The residue to look at first on this target is a tryptophan near its C-terminal end. It is followed directly by a stretch in which lysines and phenylalanines alternate, so a binder here meets broad greasy rings with positive charge between them. The target is the GmrSD restriction endonuclease domain-containing protein from Bacteroidales, and the binder is a 77-residue minibinder.

Target sequence: MKELFSKNDRDGFYSWSGLRCFLYEYELHLQDNANSKVTWEDFNKRKKEDTIEHIYPQSANDIYWKKRFGHLKPTERRLYLNSLGNLLLLSRSKNSKLQNYDFDKKKCLKSKEGKDIGYYNGSYSEIEVAKESEWTTERIKERGLSMLQFMEERWKFKFKDWEIEKEEIQFPRK

Starting binder, the first baseline: GEEEDEEEEEEDEEELMEVLREVDLSEMTEEELREYLEKKGLSEKVIRNVLDFYRVLRLIKENGFFGLLFFFEEEEQ

Computed backbone of the complex, before any changes:
């Protein structure tokens, strides 16, 4: 039971069997359609075409990522990599084009014809991410918190006191 | 059996989403949830996926999101 989030679990939220369903529910929430009839048919049509994007990528070789995450221990980088706030539904086609690019390219990539093919021209989840000027550990934590607040509201499942959570991050207790 | 496997997987995911839309997880224990799901006649695969979803929420509740992210490994350190 605890193995999903233990120090030996390398995949964190990425290995969560409910991740795709959750990310789709989050997308509907951003569209203001939480009780919408947007159907499982729509989700299912995208199912084989959608992949899970790591915004901070698995192969983070670009200097952009090294500057922002390179000072962290490898275990810390892996936790951020697979944190809920770093995970995004993305079409397989777009994912293959964005790969491990720096964040600015992931947001703004254009085709030869000048068409936006990055996050700016995407789902509401992609547009939410694209509003950030840069992608950092703080942005991952902030998005993760927003997603957890949605979880509480959506499934009426209360988590810890958020003020205590903030203190535990900044000043871990013994 | 690839077509049959894909069709069953689609139905399982559809059922998962429908259950997650209907259920009030705050009011159920894991055992109550399992009994509810079995009574609905859901496949064992769907039941496991719903219970896994529930267990993730419970782990977050018990340990905090950031505790899971950074400090869940306090046993030896």
């Amino acid at each position: 039971m605890k193995e999903l989030f233990s120090k030996n679990d390398r995949d964190g939220f990425y290995s969560w069997s409910g991740l795709r369903c959750f990310l789709y529910e989050y997308e509907l929430h951003l569209q203001d359609n939480a009780n919408s009839k947007v159907t499982w048919e729509d989700f299912n049509k995208r199912k084989k075409e959608d992949t899970i994007e790591h915004i901070y990528p698995q192969s983070a070789n670009d200097i952009y990522w090294k500057k922002r995450f390179g000072h962290l221990k490898p275990t810390e980088r892996r936790l951020y990599l697979n944190s809920l706030g770093n995970l995004l539904l993305l079409s397989r086609s777009k994912n293959s084009k964005l790969q491990n690019y720096d964040f600015d390219k992931k947001k703004c990539l254009k085709s030869k014809e000048g068409k936006d093919i990055g996050y700016y021209n995407g789902s509401y989840s992609e547009i939410e991410v694209a509003k950030e000027s840069e992608w950092t550990t703080e942005r991952i934590k902030e998005r993760g918190l927003s997603m957890l607040q949605f979880m509480e509201e959506r499934w009426k499942f209360k988590f810890k006191d958020w003020e205590i959570e903030k203190e535990e991050i900044q000043f871990p207790r013994k | 059996g690839e077509e049959e496997d894909e069709e069953e997987e689609e139905e399982d995911e559809e059922e998962l989403m429908e259950v997650l839309r209907e259920v009030d997880l705050s009011e159920m224990t894991e055992e109550e949830l399992r009994e509810y799901l079995e009574k609905k006649g859901l496949s064992e695969k769907v039941i496991r996926n719903v219970l896994d979803f529930y267990r993730v929420l419970r782990l977050i509740k018990e340990n905090g999101f950031f505790g899971l992210l950074f400090f869940f490994e306090e046993e030896e350190q």

That tryptophan is W155, and the stretch after it runs K156, F157, K158, F159, K160. In the starting model, L20, L25, F53 and L57 of the binder all rest on W155. Binder helix 1 also reaches target residues C21, Y24, E25 and W40, while helix 3 covers W16, M151 and the phenylalanines. Helix 4 and the loop after it lie near G144, L148, Y80 and I169.

The structures and the direction of each binding change are computer predictions, and no measurement has confirmed them.

## K61->E

This mutation swaps a lysine for a glutamate near the end of binder helix 3, and predicted affinity increases by a large margin. In the baseline, K61 lies against target F157. E61 keeps that contact and adds F159. Nearby, binder S26 gains a hydrogen bond to the backbone of W155, and F53 reaches F22. The likely reason is charge: a negative side chain should suit a lysine-rich stretch better than a positive one, although the model shows no defined salt bridge. E61 is carried forward in the new baseline.

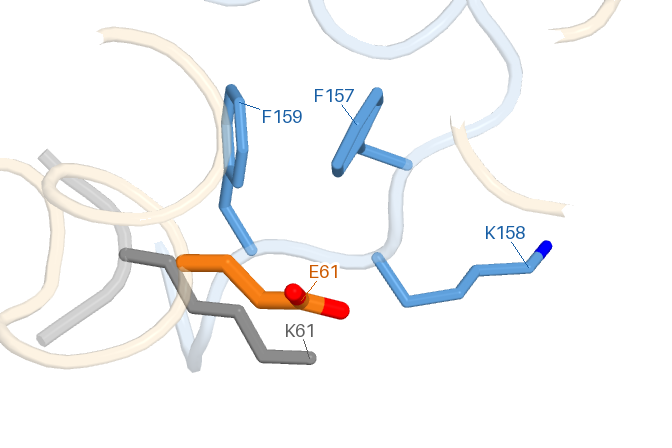
Close-up of K61->E, with the old side chain in gray, the new one in orange and target residues F157, K158 and F159 in blue. Dashes in these pictures mark polar contacts in a single prediction; only those that persist from model to model count as bonds in the text.

## F70->T

Here a phenylalanine in the loop after helix 4 becomes a small, polar threonine, and computed binding stays about level. F70 sits on target L79 and Y80 in the baseline, whereas T70 has no lasting contact with the target. Elsewhere, binder I60 picks up L148. Losing the ring's contacts looks costly on paper, but the prediction doesn't register it, so this edge of the interface may contribute little. The baseline keeps F70.

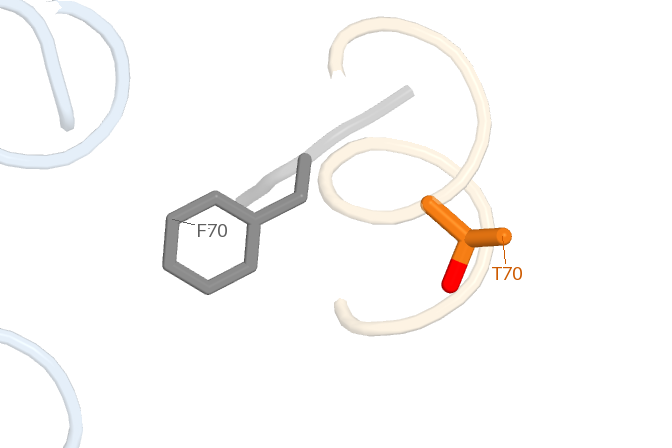
Close-up of F70->T, with the old binder laid onto the new pose and no target residue close enough to be drawn.

## F66->N

This mutant replaces a helix 4 phenylalanine with asparagine, and it scores roughly even with the baseline in silico. F66 rests on target E165, and N66 makes no stable contact in its place. The whole pose also moves: binder M17 gains F43, while L59 and F72 both let go of F5. With so much shifting at once, the contacts can't say what offsets what. F66 stays in the baseline.

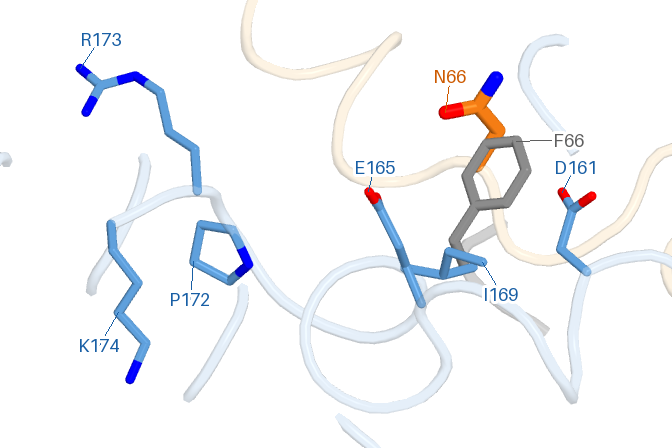
Close-up of F66->N, with target residues D161, E165, I169, P172, R173 and K174 drawn.

## L57->F

A leucine in helix 3, facing the middle of the site, becomes phenylalanine, and the mutant is inferior by the score. L57 nestles among target M151, W155 and F157. F57 holds all of those and touches W16 as well, yet binding is still predicted to be weaker. S26 does lose its hydrogen bond to the W155 backbone. One possible reading is that the larger ring is a poorer fit in a space that leucine already fills, but the contact list alone doesn't prove it. L57 remains.

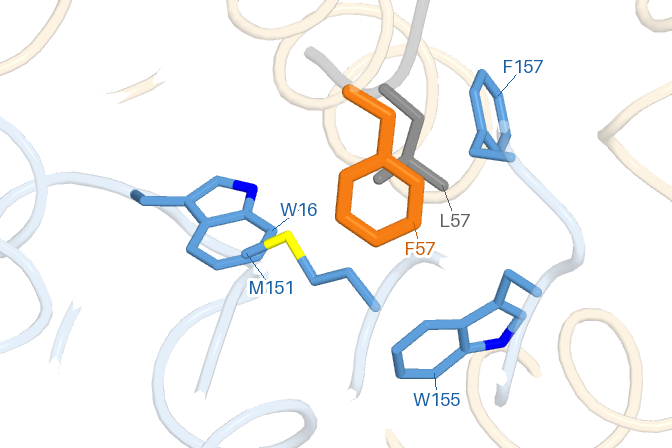
Close-up of L57->F, with target residues W16, M151, W155 and F157 drawn.

## F53->M

This mutation turns a helix 3 phenylalanine into methionine, and predicted affinity decreases sharply. F53 covers target W16, G18, F22 and W155. M53 keeps everything except G18, and binder I60 gains L148. On contacts alone, that is a small change for such a large drop, so the model leaves the result mostly unexplained. The baseline still carries F53.

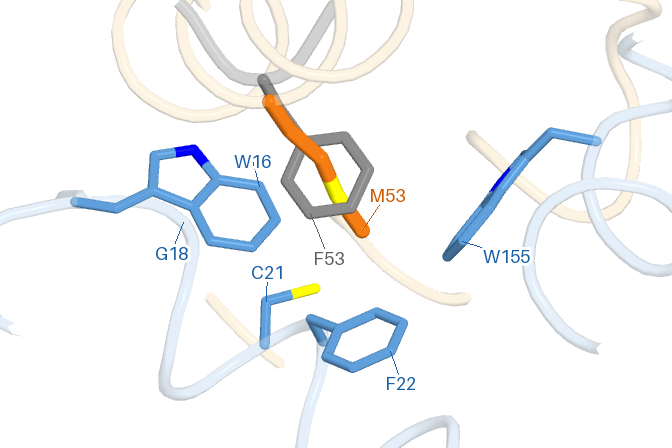
Close-up of F53->M, with target residues W16, G18, C21, F22 and W155 drawn.

## L16->N, L25->M and L57->D

Three leucines change together, and this mutant underperforms badly in silico. In the baseline, L16 rests on target C21, L25 on W155 and F157, and L57 on M151, W155 and F157. The mutant's predicted pose is too uncertain to read any replacement contacts from it. Putting a charged aspartate among greasy target residues is a plausible problem, but the mutations at 16 and 25 came along too, so the blame can't be divided. All three leucines stay.

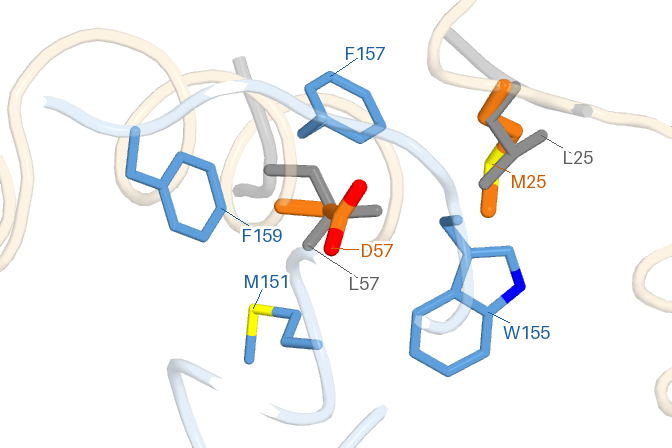
Close-up of L57->D and L25->M, with the mutant laid onto the earlier design's pose and target residues M151, W155, F157 and F159 drawn.

## E13->D, E74->F and E75->K

One mutation shortens an acid in helix 1 and two alter the C-terminal tail; together they outperform the baseline in silico. E13 forms a salt bridge with target R20 and touches C21. D13 keeps the salt bridge and leans on W40 instead of C21. Neither tail residue has a steady target contact before or after. Around them, E14 gains a hydrogen bond to W40, while L25 loses W155. The retained salt bridge shows that the shorter acid still serves here, but nothing isolates which mutation helps. All three join the new baseline.

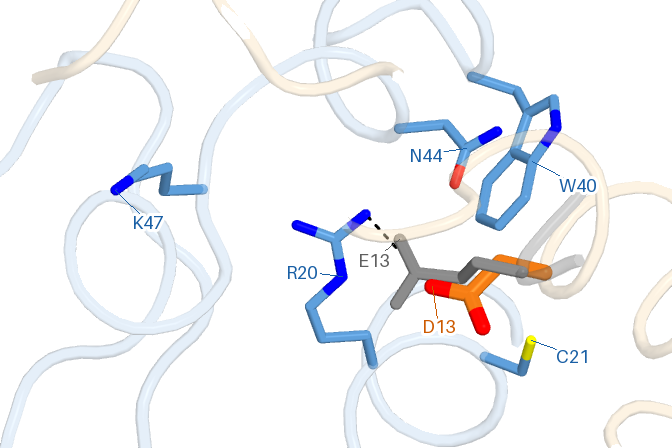
Close-up of E13->D, with target residues R20, C21, W40, N44 and K47 drawn.

## E8->Y, E61->A and N63->R

This mutant changes one residue in helix 1 and two near the end of helix 3, and its computed binding goes down. E8 is only marginally near target K47, and Y8 has no steady contact; position 63 has none with either residue. A61 holds F159 but loses F157, and it removes the negative charge from beside the lysines. The pose shifts too, and L20 gives up its backbone hydrogen bond to W155. Losing E61 may matter, but the three mutations can't be separated. None is kept.

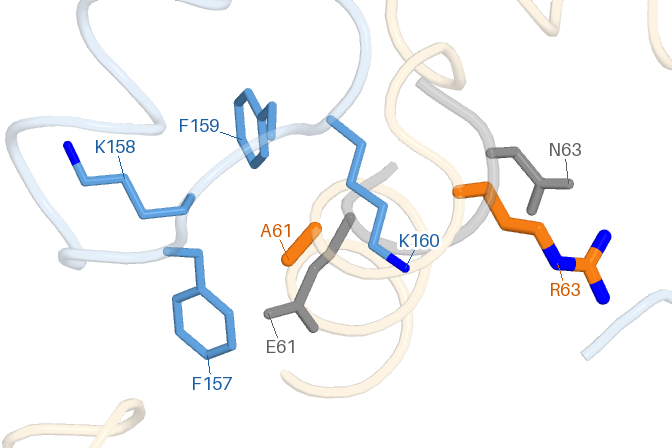
Close-up of E61->A and N63->R, with target residues F157, K158, F159 and K160 drawn.

## R21->Q

An arginine in helix 1 becomes a neutral glutamine, and the mutant is predicted to bind less well than the baseline. R21 forms a salt bridge with target E25, though it also sits near the like-charged R154. Q21 only grazes both. The mutation therefore removes an attraction and a repulsion together, and the score suggests that the lost attraction matters more. The pose also shifts, with D13 moving from W40 to K47, so some of the effect may be indirect. R21 stays.

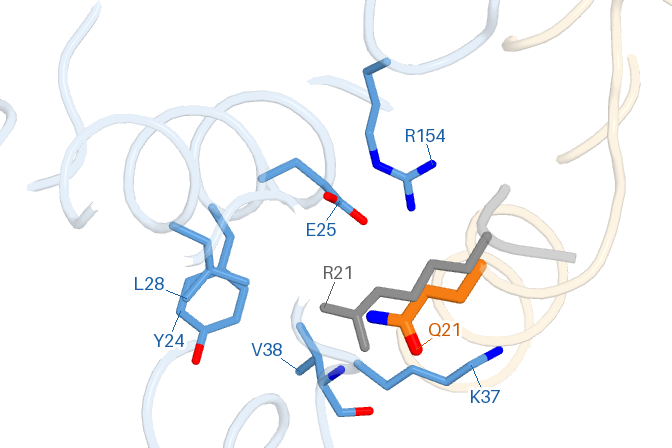
Close-up of R21->Q, with target residues Y24, E25, L28, K37, V38 and R154 drawn.

## E76->A

This mutation removes a charge from the C-terminal tail, and predicted affinity hardly moves. Neither E76 nor A76 has a steady contact with the target. The one listed difference is elsewhere, where binder L59 loses F5. A residue that doesn't engage the target has little obvious way to change binding, which fits the result. The baseline keeps E76.

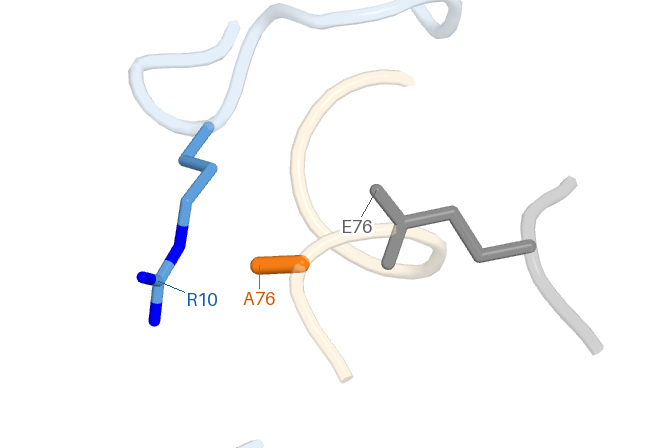
Close-up of E76->A, with the old binder laid onto the new pose and target residue R10 drawn.

## F65->V

A phenylalanine at the start of helix 4 shrinks to valine, and the mutant is superior by the score. F65 touches target L145, W162 and E165. V65 keeps L145 and W162, gives up E165, and gains L148 and F159. A backbone-to-backbone hydrogen bond with K160 also appears. The smaller side chain probably lets this part of the binder settle more closely against a greasy patch. V65 enters the new baseline.

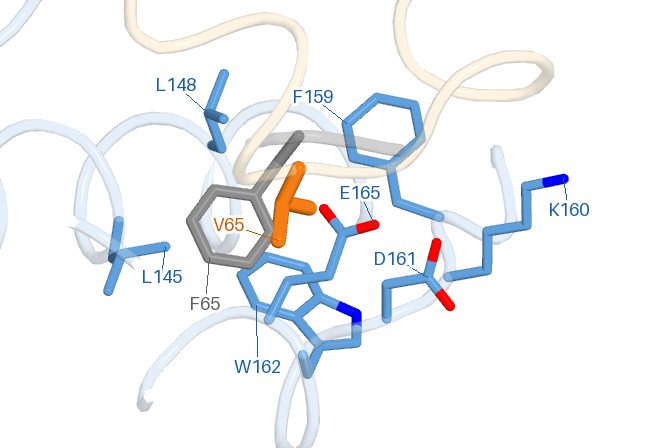
Close-up of F65->V, with target residues L145, L148, F159, K160, D161, W162 and E165 drawn.

## F53->V

Position 53 changes again, this time from phenylalanine to valine, and computed binding comes out about equal to the baseline. F53 lies on target W16, G18 and W155, while V53 holds only W16. Binder N49 gains a contact and a hydrogen bond with S17, and the backbone of E11 hydrogen-bonds to R20. These gains may compensate for the lost ring. Valine keeps less than methionine did here yet fares better against its baseline, so contact at this position is a poor guide. F53 is retained.

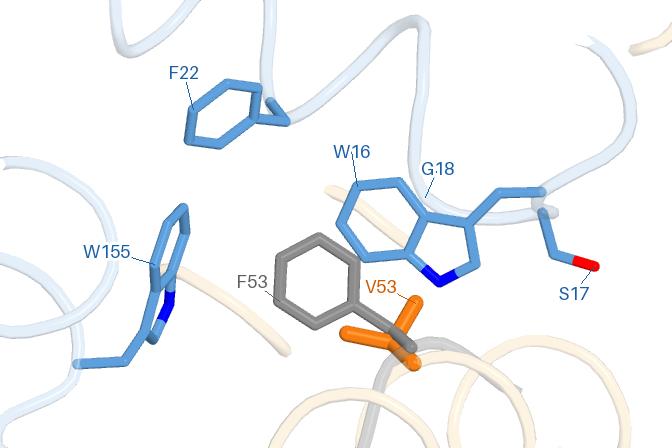
Close-up of F53->V, with target residues W16, S17, G18, F22 and W155 drawn.

## L59->F

This helix 3 mutation puts a ring in place of leucine, with no clear change in predicted affinity. L59 sits against target L4 and F5, and F59 keeps only L4. Binder L68 gains F13, while F70 loses L79. Both side chains are greasy, which may be why the swap is tolerated. L59 stays in the baseline.

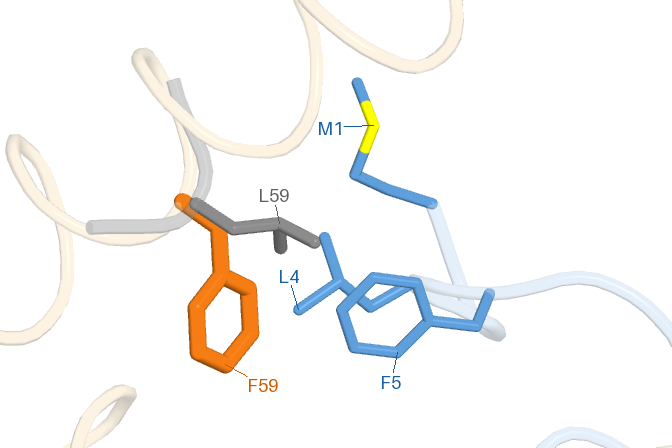
Close-up of L59->F, with target residues M1, L4 and F5 drawn.

## L57->Y

Leucine 57 becomes tyrosine, and computed binding goes down steeply. L57 touches target M151, W155 and F157. Y57 keeps F157 and gains F159, but loses M151 and W155. Its neighbors suffer as well: S26 loses F157, I60 loses M151 and E61 loses F159. A bulkier side chain with a polar hydroxyl seems a poor match for this greasy spot. L57 is kept.

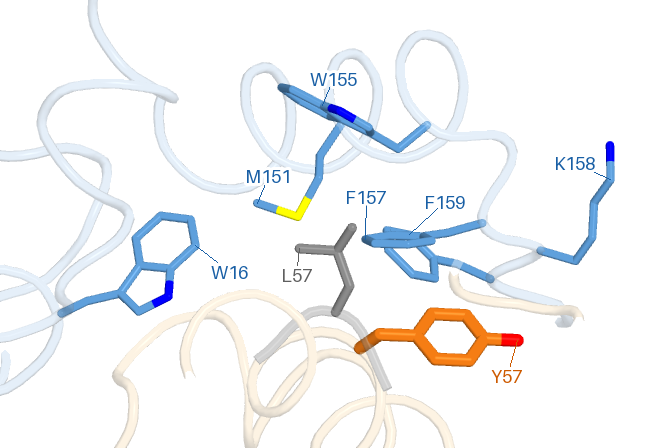
Close-up of L57->Y, with target residues W16, M151, W155, F157, K158 and F159 drawn.

## E62->R

At the end of helix 3, a glutamate becomes an arginine, reversing its charge, and the mutant holds level with the baseline by the score. E62 makes a hydrogen bond to target K160 through its backbone, and R62 makes the same one. Because the side chain isn't involved, it makes sense that the bond survives. The only listed loss is F70's contact with I169. E62 remains.

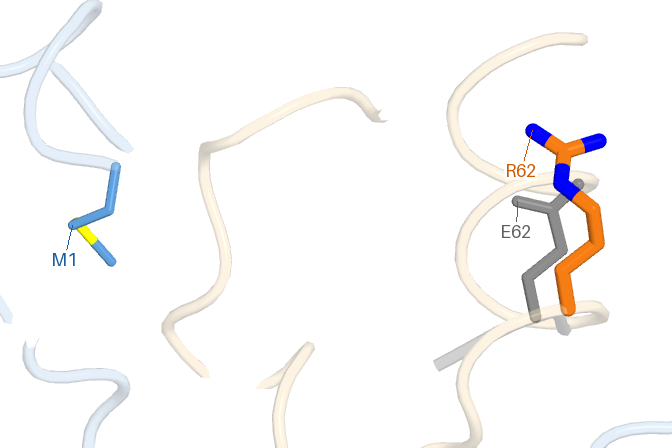
Close-up of E62->R, with target residue M1 drawn.

## The overall best

The best design is the F65->V mutant, which also carries K61->E, E13->D, E74->F and E75->K. Its predicted affinity is far above that of the starting binder, and its interface is modelled with confidence.

Final binder: GEEEDEEEEEEDDEELMEVLREVDLSEMTEEELREYLEKKGLSEKVIRNVLDFYRVLRLIEENGVFGLLFFFEFKEQ

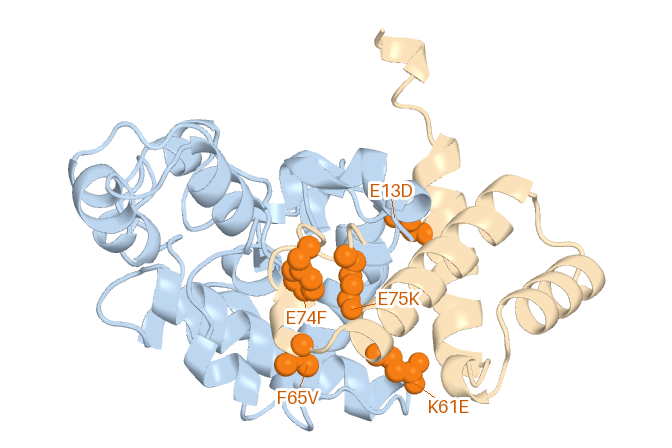
The whole final complex, with the target in pale blue, the binder in pale orange and the side chains that differ from the start as orange spheres.

## What this target wants from a binder

The predictions favor a greasy core around target W155, with charge placed carefully at its edges. Binder position 57 is the clearest case. It wants leucine against M151, W155 and F157: phenylalanine is worse, tyrosine much worse, and aspartate fails badly in company with other mutations. Position 65 favors compact valine over phenylalanine, against L145, L148, F159 and W162.

Position 61 favors glutamate over lysine beside the target's lysine-rich stretch. Alanine there appears only in a losing combination, so its own effect is unknown. The charge preference doesn't extend to position 62, where arginine does as well as glutamate. Position 21 favors arginine, facing E25. At position 13, an acid can pair with R20, but the benefit of aspartate over glutamate isn't separated from the tail mutations.

Position 53 needs caution: valine is tolerated and methionine is not, and the contacts don't explain why. Positions 59, 62, 66, 70 and 76 each tolerate the single mutation tried, which makes them reasonable places to explore. The things to avoid are polar or oversized side chains at 57, loss of the positive charge at 21, and a positive charge at 61.